Interviewer: The target is a DUF3841 domain-containing protein from Eubacterium pyruvativorans.

Target sequence: MNERVTMWSSQTPEVLDIIRRDGVSTVKRAYIRKKYGETAWIFLEAYDFMNGALRRKVPQPEGAESPVWMFRDPSRASMDASSVLLELSVPADQMICFDLREWQKILGLSFLGSREETAAFQRKLKRFGIREVSDVFGSGFYPSLRREVINSWQNLFSDTAIYEEYIQGAAWCIRKEWIISVTEGGQTNE

Starting binder: MKRFPSERKRAKLLLKKMRKILKKGFRENKEFKRAYEALKKEVNGDGDISDEVFQKAAYFIANH

This is the structural model for those sequences.
Amino acid sequence: MNERVTMWSSQTPEVLDIIRRDGVSTVKRAYIRKKYGETAWIFLEAYDFMNGALRRKVPQPEGAESPVWMFRDPSRASMDASSVLLELSVPADQMICFDLREWQKILGLSFLGSREETAAFQRKLKRFGIREVSDVFGSGFYPSLRREVINSWQNLFSDTAIYEEYIQGAAWCIRKEWIISVTEGGQTNE
Amino acid sequence: MKRFPSERKRAKLLLKKMRKILKKGFRENKEFKRAYEALKKEVNGDGDISDEVFQKAAYFIANH
């Protein structure tokens, strides 16, 4: 018997229609380009990392090109009033979970480590004359440092327990049979 | 091939994107608006863009 986790994901009504019609919805690269516009390339390193991590645990279905995000706490889902909030029963082997606070750091291209490891890395940047860690990603002069930062992102998946309000998940799809309930309008925190 | 822009230039692009999201009638989200205003303040100022402010802006854009 496969373990299941209740997760919440905010989606457009159009995505819900696709799920109901086709039994499944995935995210295409074209949709990501349209969603992020001129900022899409800013997230490239972080998304490449997450796609790789998800692929290593969950076989990538044909047509899935980017993760679908979901949350243990519904208040963390998108707040667009036109959105629908999906309550999902997700097989644990179809997703990876992580601390959204650490994922925020990866979206900023930050080194992930203990306090001591982070301080040591910052001293290394200072010895190289580097003021901003993002500079190691653009120049081509620091391939070893870039690799070190990306390698540190494996710490996103440490065995450390995560409070439920901070648990975010990534999956390749949303399947119709995962849907427990649908609520109109994104949930808001008051 | 384009160069990877500085953090300040990236912050300006994020701010532009957040402005577009707000214009599309994005439902009131106090945390999104706070992240937007914090980023706007730093982009308009003379100092560095703080990691926390940048990270929060990127996060809300990514999860929008």

Designer: Every structure and outcome here is computed, with no experimental confirmation.

Interviewer: Would you expect Q55S to destabilise the complex?

Designer: No, predicted stability stays about the same, so the starting binder stands. In the binder's third helix, Q55 lies against target Q104 and K105 and hydrogen-bonds to S110. Serine only grazes them, but a new salt bridge from binder D48 to target R131 may compensate.

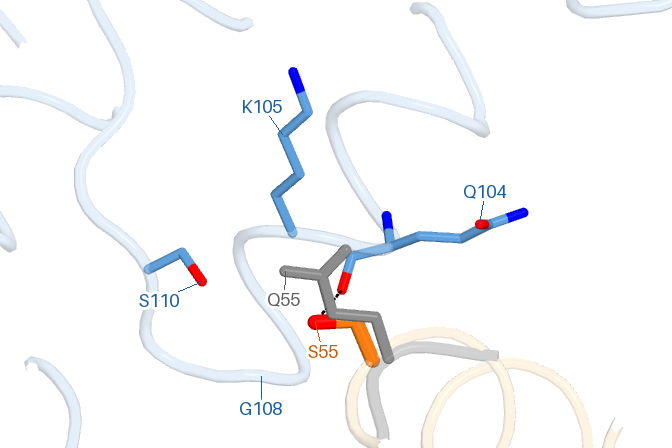
Q55S beside target Q104, K105 and S110, with old side chains gray, new ones orange and target residues blue. Dashes in these pictures mark polar contacts in a single prediction; the discussion ignores those that don't recur across predictions.

Interviewer: Suppose K16R/K17Q were present. Would binding suffer?

Designer: No, it is predicted to be about as good, and neither is kept. In the first helix, arginine preserves K16's salt bridge to target E38. Glutamine gives up K17's hydrogen bond to the target K35 backbone and most of its packing, apparently cheaply.

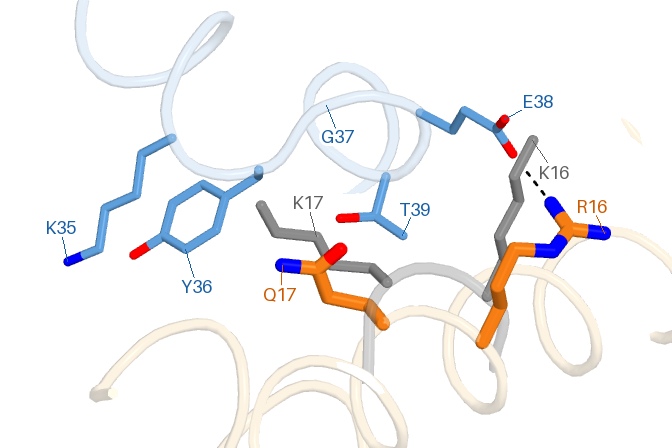
K16R/K17Q near target K35, Y36, E38 and T39.

Interviewer: True or false: R27V weakens binding.

Designer: False; predicted binding is similar, and R27 stays. This loop arginine rests on target M79, which valine only brushes, suggesting the contact matters little.

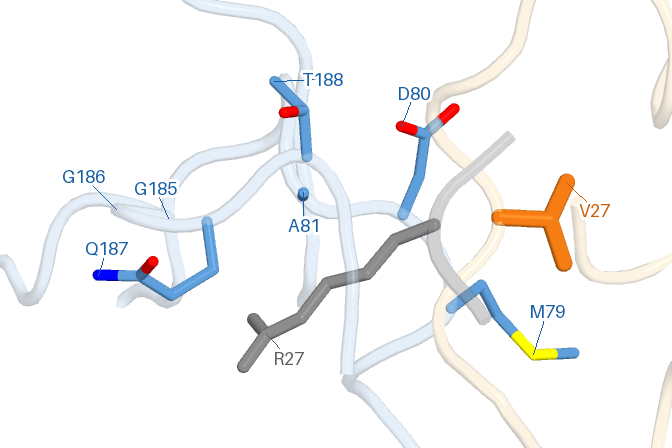
R27V near target M79 and D80.

Interviewer: Sort Y59W: stronger, weaker or unchanged?

Designer: Stronger, by prediction, making it the best design so far. The third-helix tyrosine contacts target L100, W103, Q104 and L107. Tryptophan trades W103 for F71 and hydrogen-bonds to Q168. Its larger ring and NH donor probably suit this partly polar pocket.

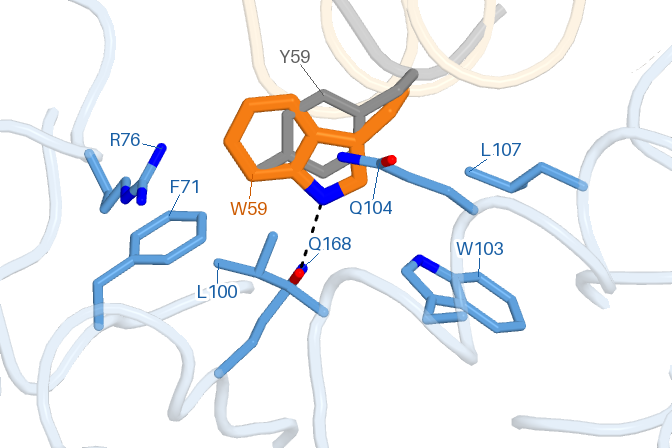
Y59W among target F71, L100, W103, Q104, L107 and Q168.

Interviewer: Would A62R destabilise that complex?

Designer: Yes, the predicted loss is large, and it is dropped. Alanine, late in the third helix, sits against target F43 and L107. The mutant cannot be placed reliably, but a long, charged side chain plausibly fits these hydrophobic surroundings poorly.

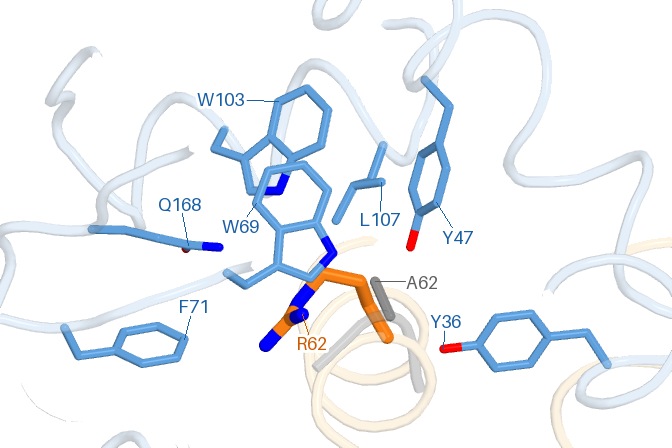
A62R near target Y36, Y47, W103 and L107.

Interviewer: With F54Y/A62Q, would it be a poorer binder?

Designer: No, a better one in the model, and both carry forward. Y54 lies on target G108, as phenylalanine did. Q62 reaches target Y47 and W69 and hydrogen-bonds to W103, while its backbone bond moves from Y36 to K35. A neutral amide may suit this pocket, though the two mutations share the credit.

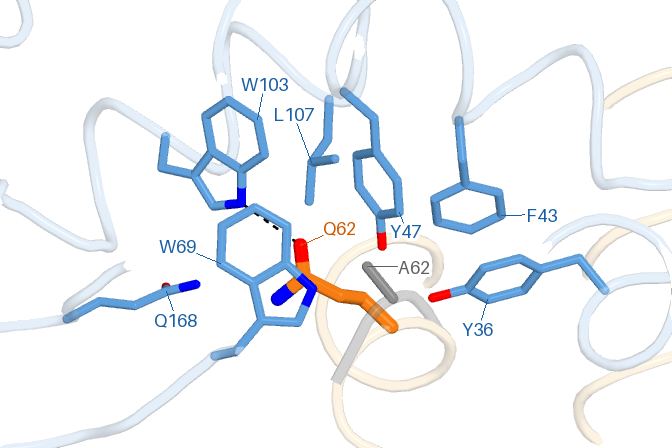
A62Q among target Y47, W69 and W103.

Interviewer: True or false: P5Y binds less well than the best design so far.

Designer: False; it is predicted to bind about equally and isn't kept. This N-terminal loop position swaps target W41 for E38, while binder K2 picks up W41, perhaps an even exchange.

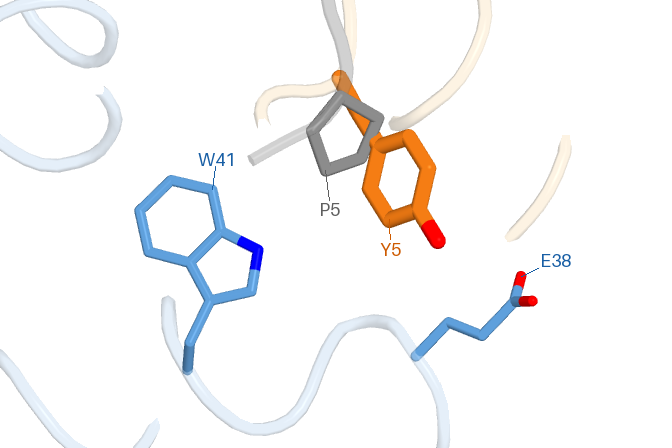
P5Y beside target E38 and W41.

Interviewer: Where does L13K/N29M/H64Y fall: stronger, weaker or unchanged?

Designer: Far weaker, as modelled, so it is discarded. Previously, first-helix L13 touched target E38, loop residue N29 skimmed S78 and M79, and terminal H64 hydrogen-bonded to K35 and D80. Without a trustworthy structure, the cause is unclear.

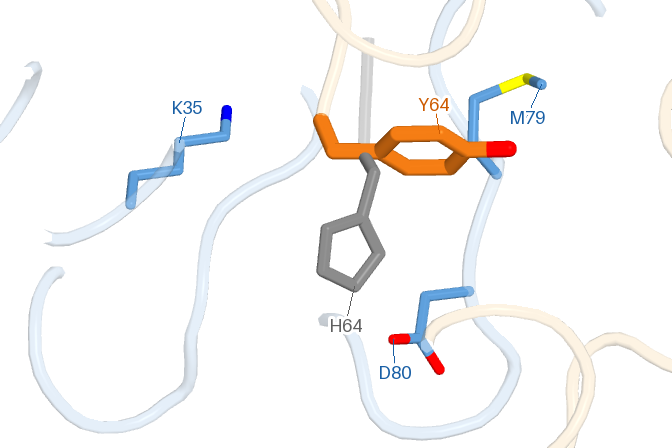
H64Y, laid onto the earlier design's pose, near target K35, M79 and D80.

Interviewer: Would you expect R10L/K17D/Q55D to destabilise the complex?

Designer: Yes, it is likely much less stable, and none is kept. First-helix position 10 retains target I42 but loses W41 and a hydrogen bond to S134. D17 disengages, and D55 holds only target Q104. Removing positive charge and adding acids may also hurt near target E38 and E132.

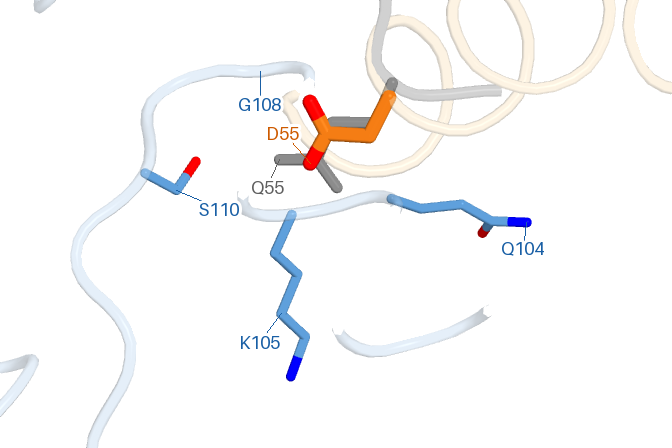
Q55D near target Q104, K105 and S110.

Interviewer: Suppose we take K2S/P5Y/A58L. A poorer binder?

Designer: No, a better one by prediction, and the new best design so far. S2 and Y5 make only glancing contacts. In the third helix, A58 touched target F43, while leucine also reaches I42 and L107. Filling that hydrophobic patch is a plausible explanation, though A58L isn't isolated.

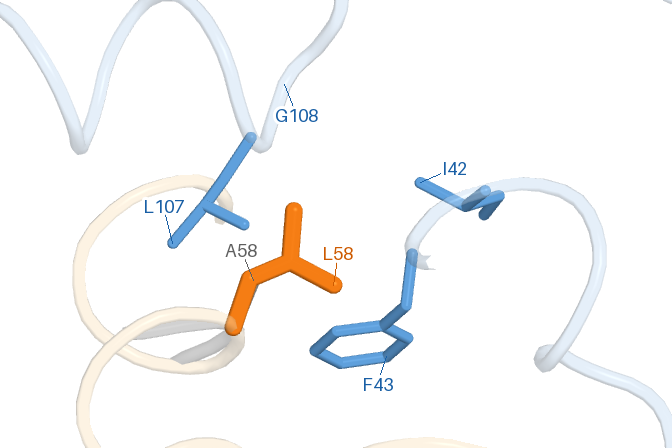
A58L against target I42, F43 and L107.

Interviewer: True or false: W59Q/Q62M costs affinity.

Designer: True, a great deal in the prediction, so both are rejected. No dependable pose emerges. Presumably glutamine cannot replace W59's broad packing, and methionine cannot make Q62's hydrogen bonds to target Y47 and W103.

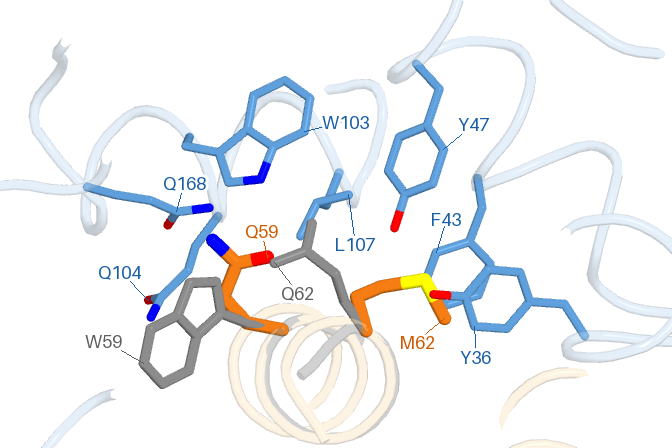
W59Q/Q62M, laid onto the earlier design's pose, near target Y47, W103, L107 and Q168.

Interviewer: How would you sort Q55S on this background?

Designer: Weaker, by prediction, so Q55 stays. Serine bonds to the target Q104 backbone but loses K105 and S110. This time the bridge from binder D48 to target R131 disappears rather than forms, which may explain the different outcome.

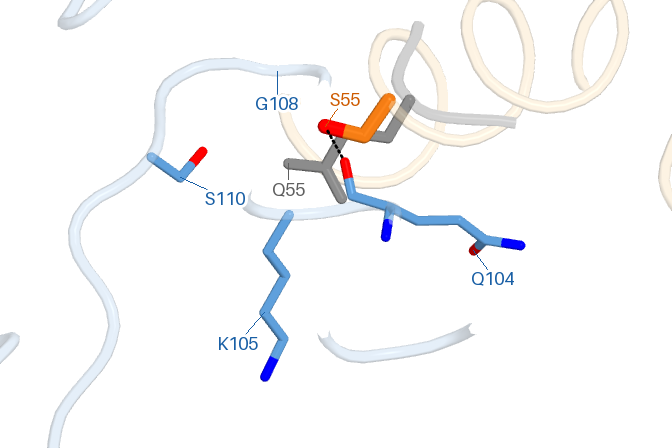
Q55S beside target Q104, K105, G108 and S110.

Interviewer: Would E31D destabilise the complex?

Designer: Yes, it is likely less stable, and E31 stays. This second-helix glutamate forms a salt bridge with target R76. Aspartate has the same charge but seems too short to reach.

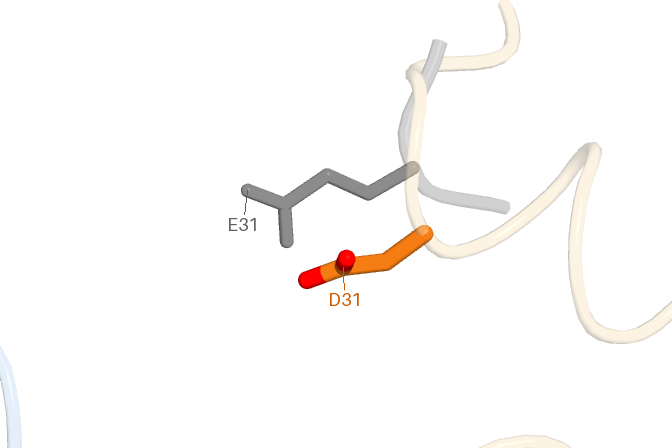
E31D, with the old binder laid onto the new pose and no target residue close enough to draw.

Interviewer: Suppose Y5E/Y54F/Q62R were present. Would binding be poorer?

Designer: Yes, far poorer in the model, so the set is dropped and its pose is uncertain. Y5 only skimmed target E38, and Y54 rested on G108. I suspect R62, which removes the amide bonding to target Y47 and W103 and was also unfavorable alone.

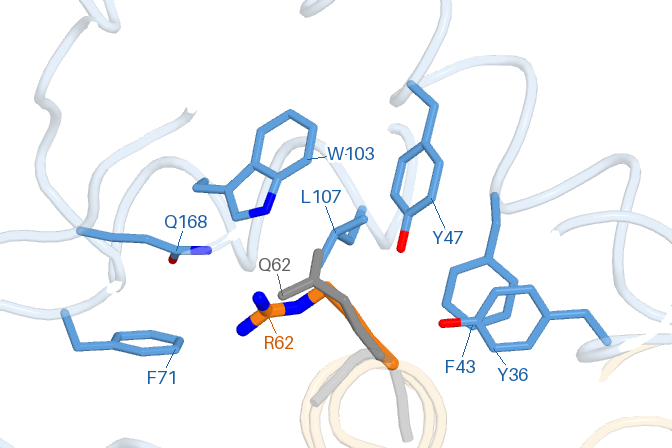
Q62R near target Y47, W103 and L107.

Interviewer: True or false: E7N weakens binding.

Designer: False; predicted binding improves, giving a new best design so far. Early in the first helix, E7 sits close to the like-charged target E132. Asparagine keeps the backbone hydrogen bond there, adds a bond to S134, and probably relieves repulsion.

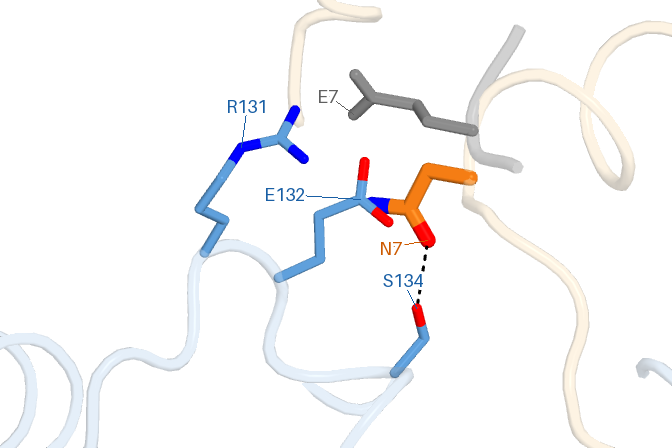
E7N beside target R131, E132 and S134.

Interviewer: Sort R10S/W59L: stronger, weaker or unchanged?

Designer: Weaker, as computed, and neither is kept. Serine loses R10's contact with target W41 and hardly reaches I42. Leucine holds target Q104 and L107 but gives up F71, R76, L100 and the Q168 bond. Both look too small, though either could dominate.

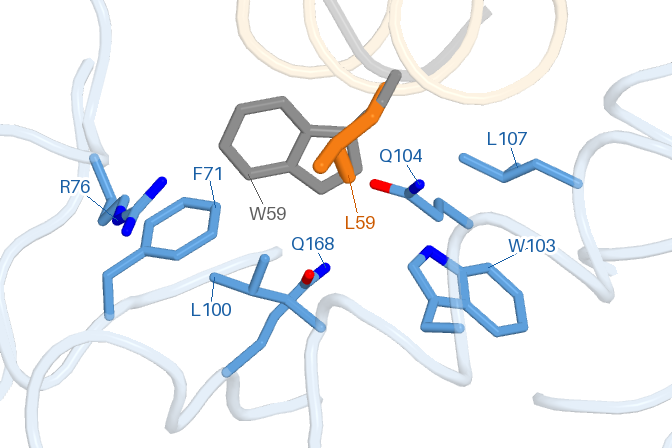
W59L among target F71, L100, Q104, L107 and Q168.

Interviewer: Would you expect R27E/N44D/I61V to destabilise the complex?

Designer: No, predicted stability is similar, so the best design so far stands. Position 27 loses a faint contact with target T188, and second-helix position 44 has no lasting contact either way. In the third helix, valine covers target Y36 and F43 as isoleucine did.

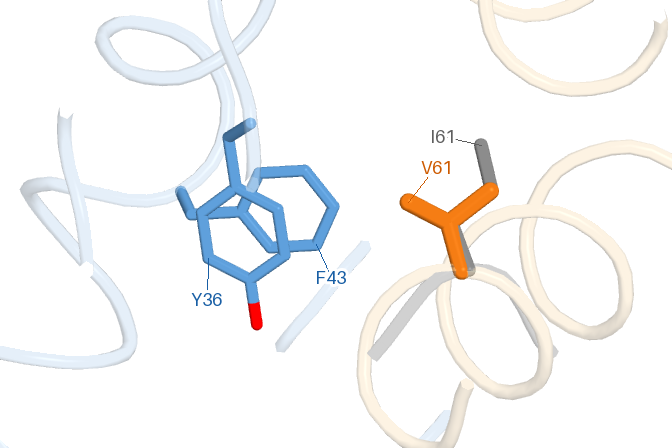
I61V against target Y36 and F43.

Interviewer: With R3K/Y54F/N63D, would it be a poorer binder?

Designer: Yes, predicted to be much poorer, so it is discarded. Loop residue K3 gains a backbone bond to target W41, and D63 keeps F71 while adding bonds to S78. But F54 leaves target G108, and binder L13, L14 and K16 lose contacts with target W41, I42 and E38. Those losses may outweigh the new bonds.

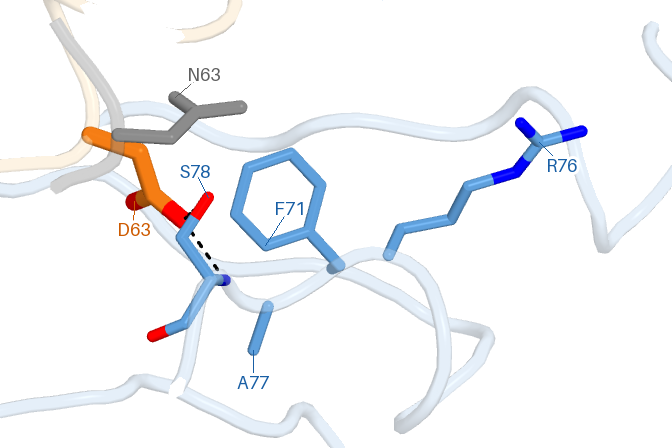
N63D near target F71 and S78.

Interviewer: Which design is best overall?

Designer: The one carrying K2S/P5Y/E7N/F54Y/A58L/Y59W/A62Q, predicted to bind far better than the start, with a confidently modelled interface.

Its sequence: MSRFYSNRKRAKLLLKKMRKILKKGFRENKEFKRAYEALKKEVNGDGDISDEVYQKALWFIQNH

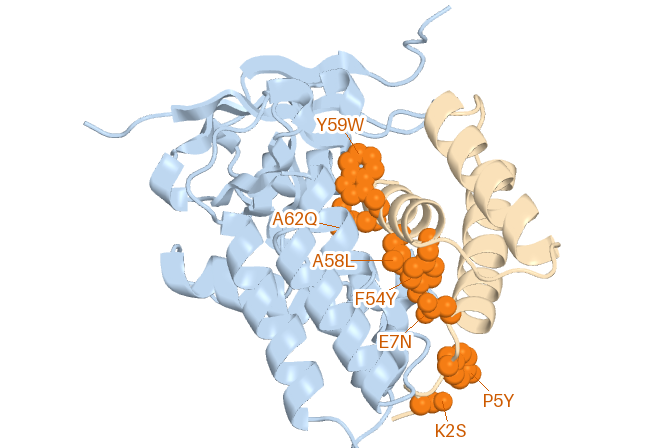
The final complex, with the target pale blue, the binder pale orange and changed side chains as orange spheres.

Interviewer: What does this target want from a binder?

Designer: The predictions favor a third helix with tryptophan at 59 against target F71, L100 and L107, and a neutral amide at 62 bonding to Y47 and W103. They favor aliphatic side chains at 58 and 61 over target F43, and glutamine at 55 reaching S110. Tyrosine at 54 may help, though it, L58 and Q62 were never isolated.

In the first helix, they favor neutral asparagine at 7 beside target E132, R10, L13 and L14 covering W41 and I42, and a positive charge at 16 for E38. Binder position 31 prefers glutamate to aspartate, while 27 seems tolerant. The predictions argue against arginine at 62, an acid at 7 and, less certainly, smaller side chains at 10, 55 and 59.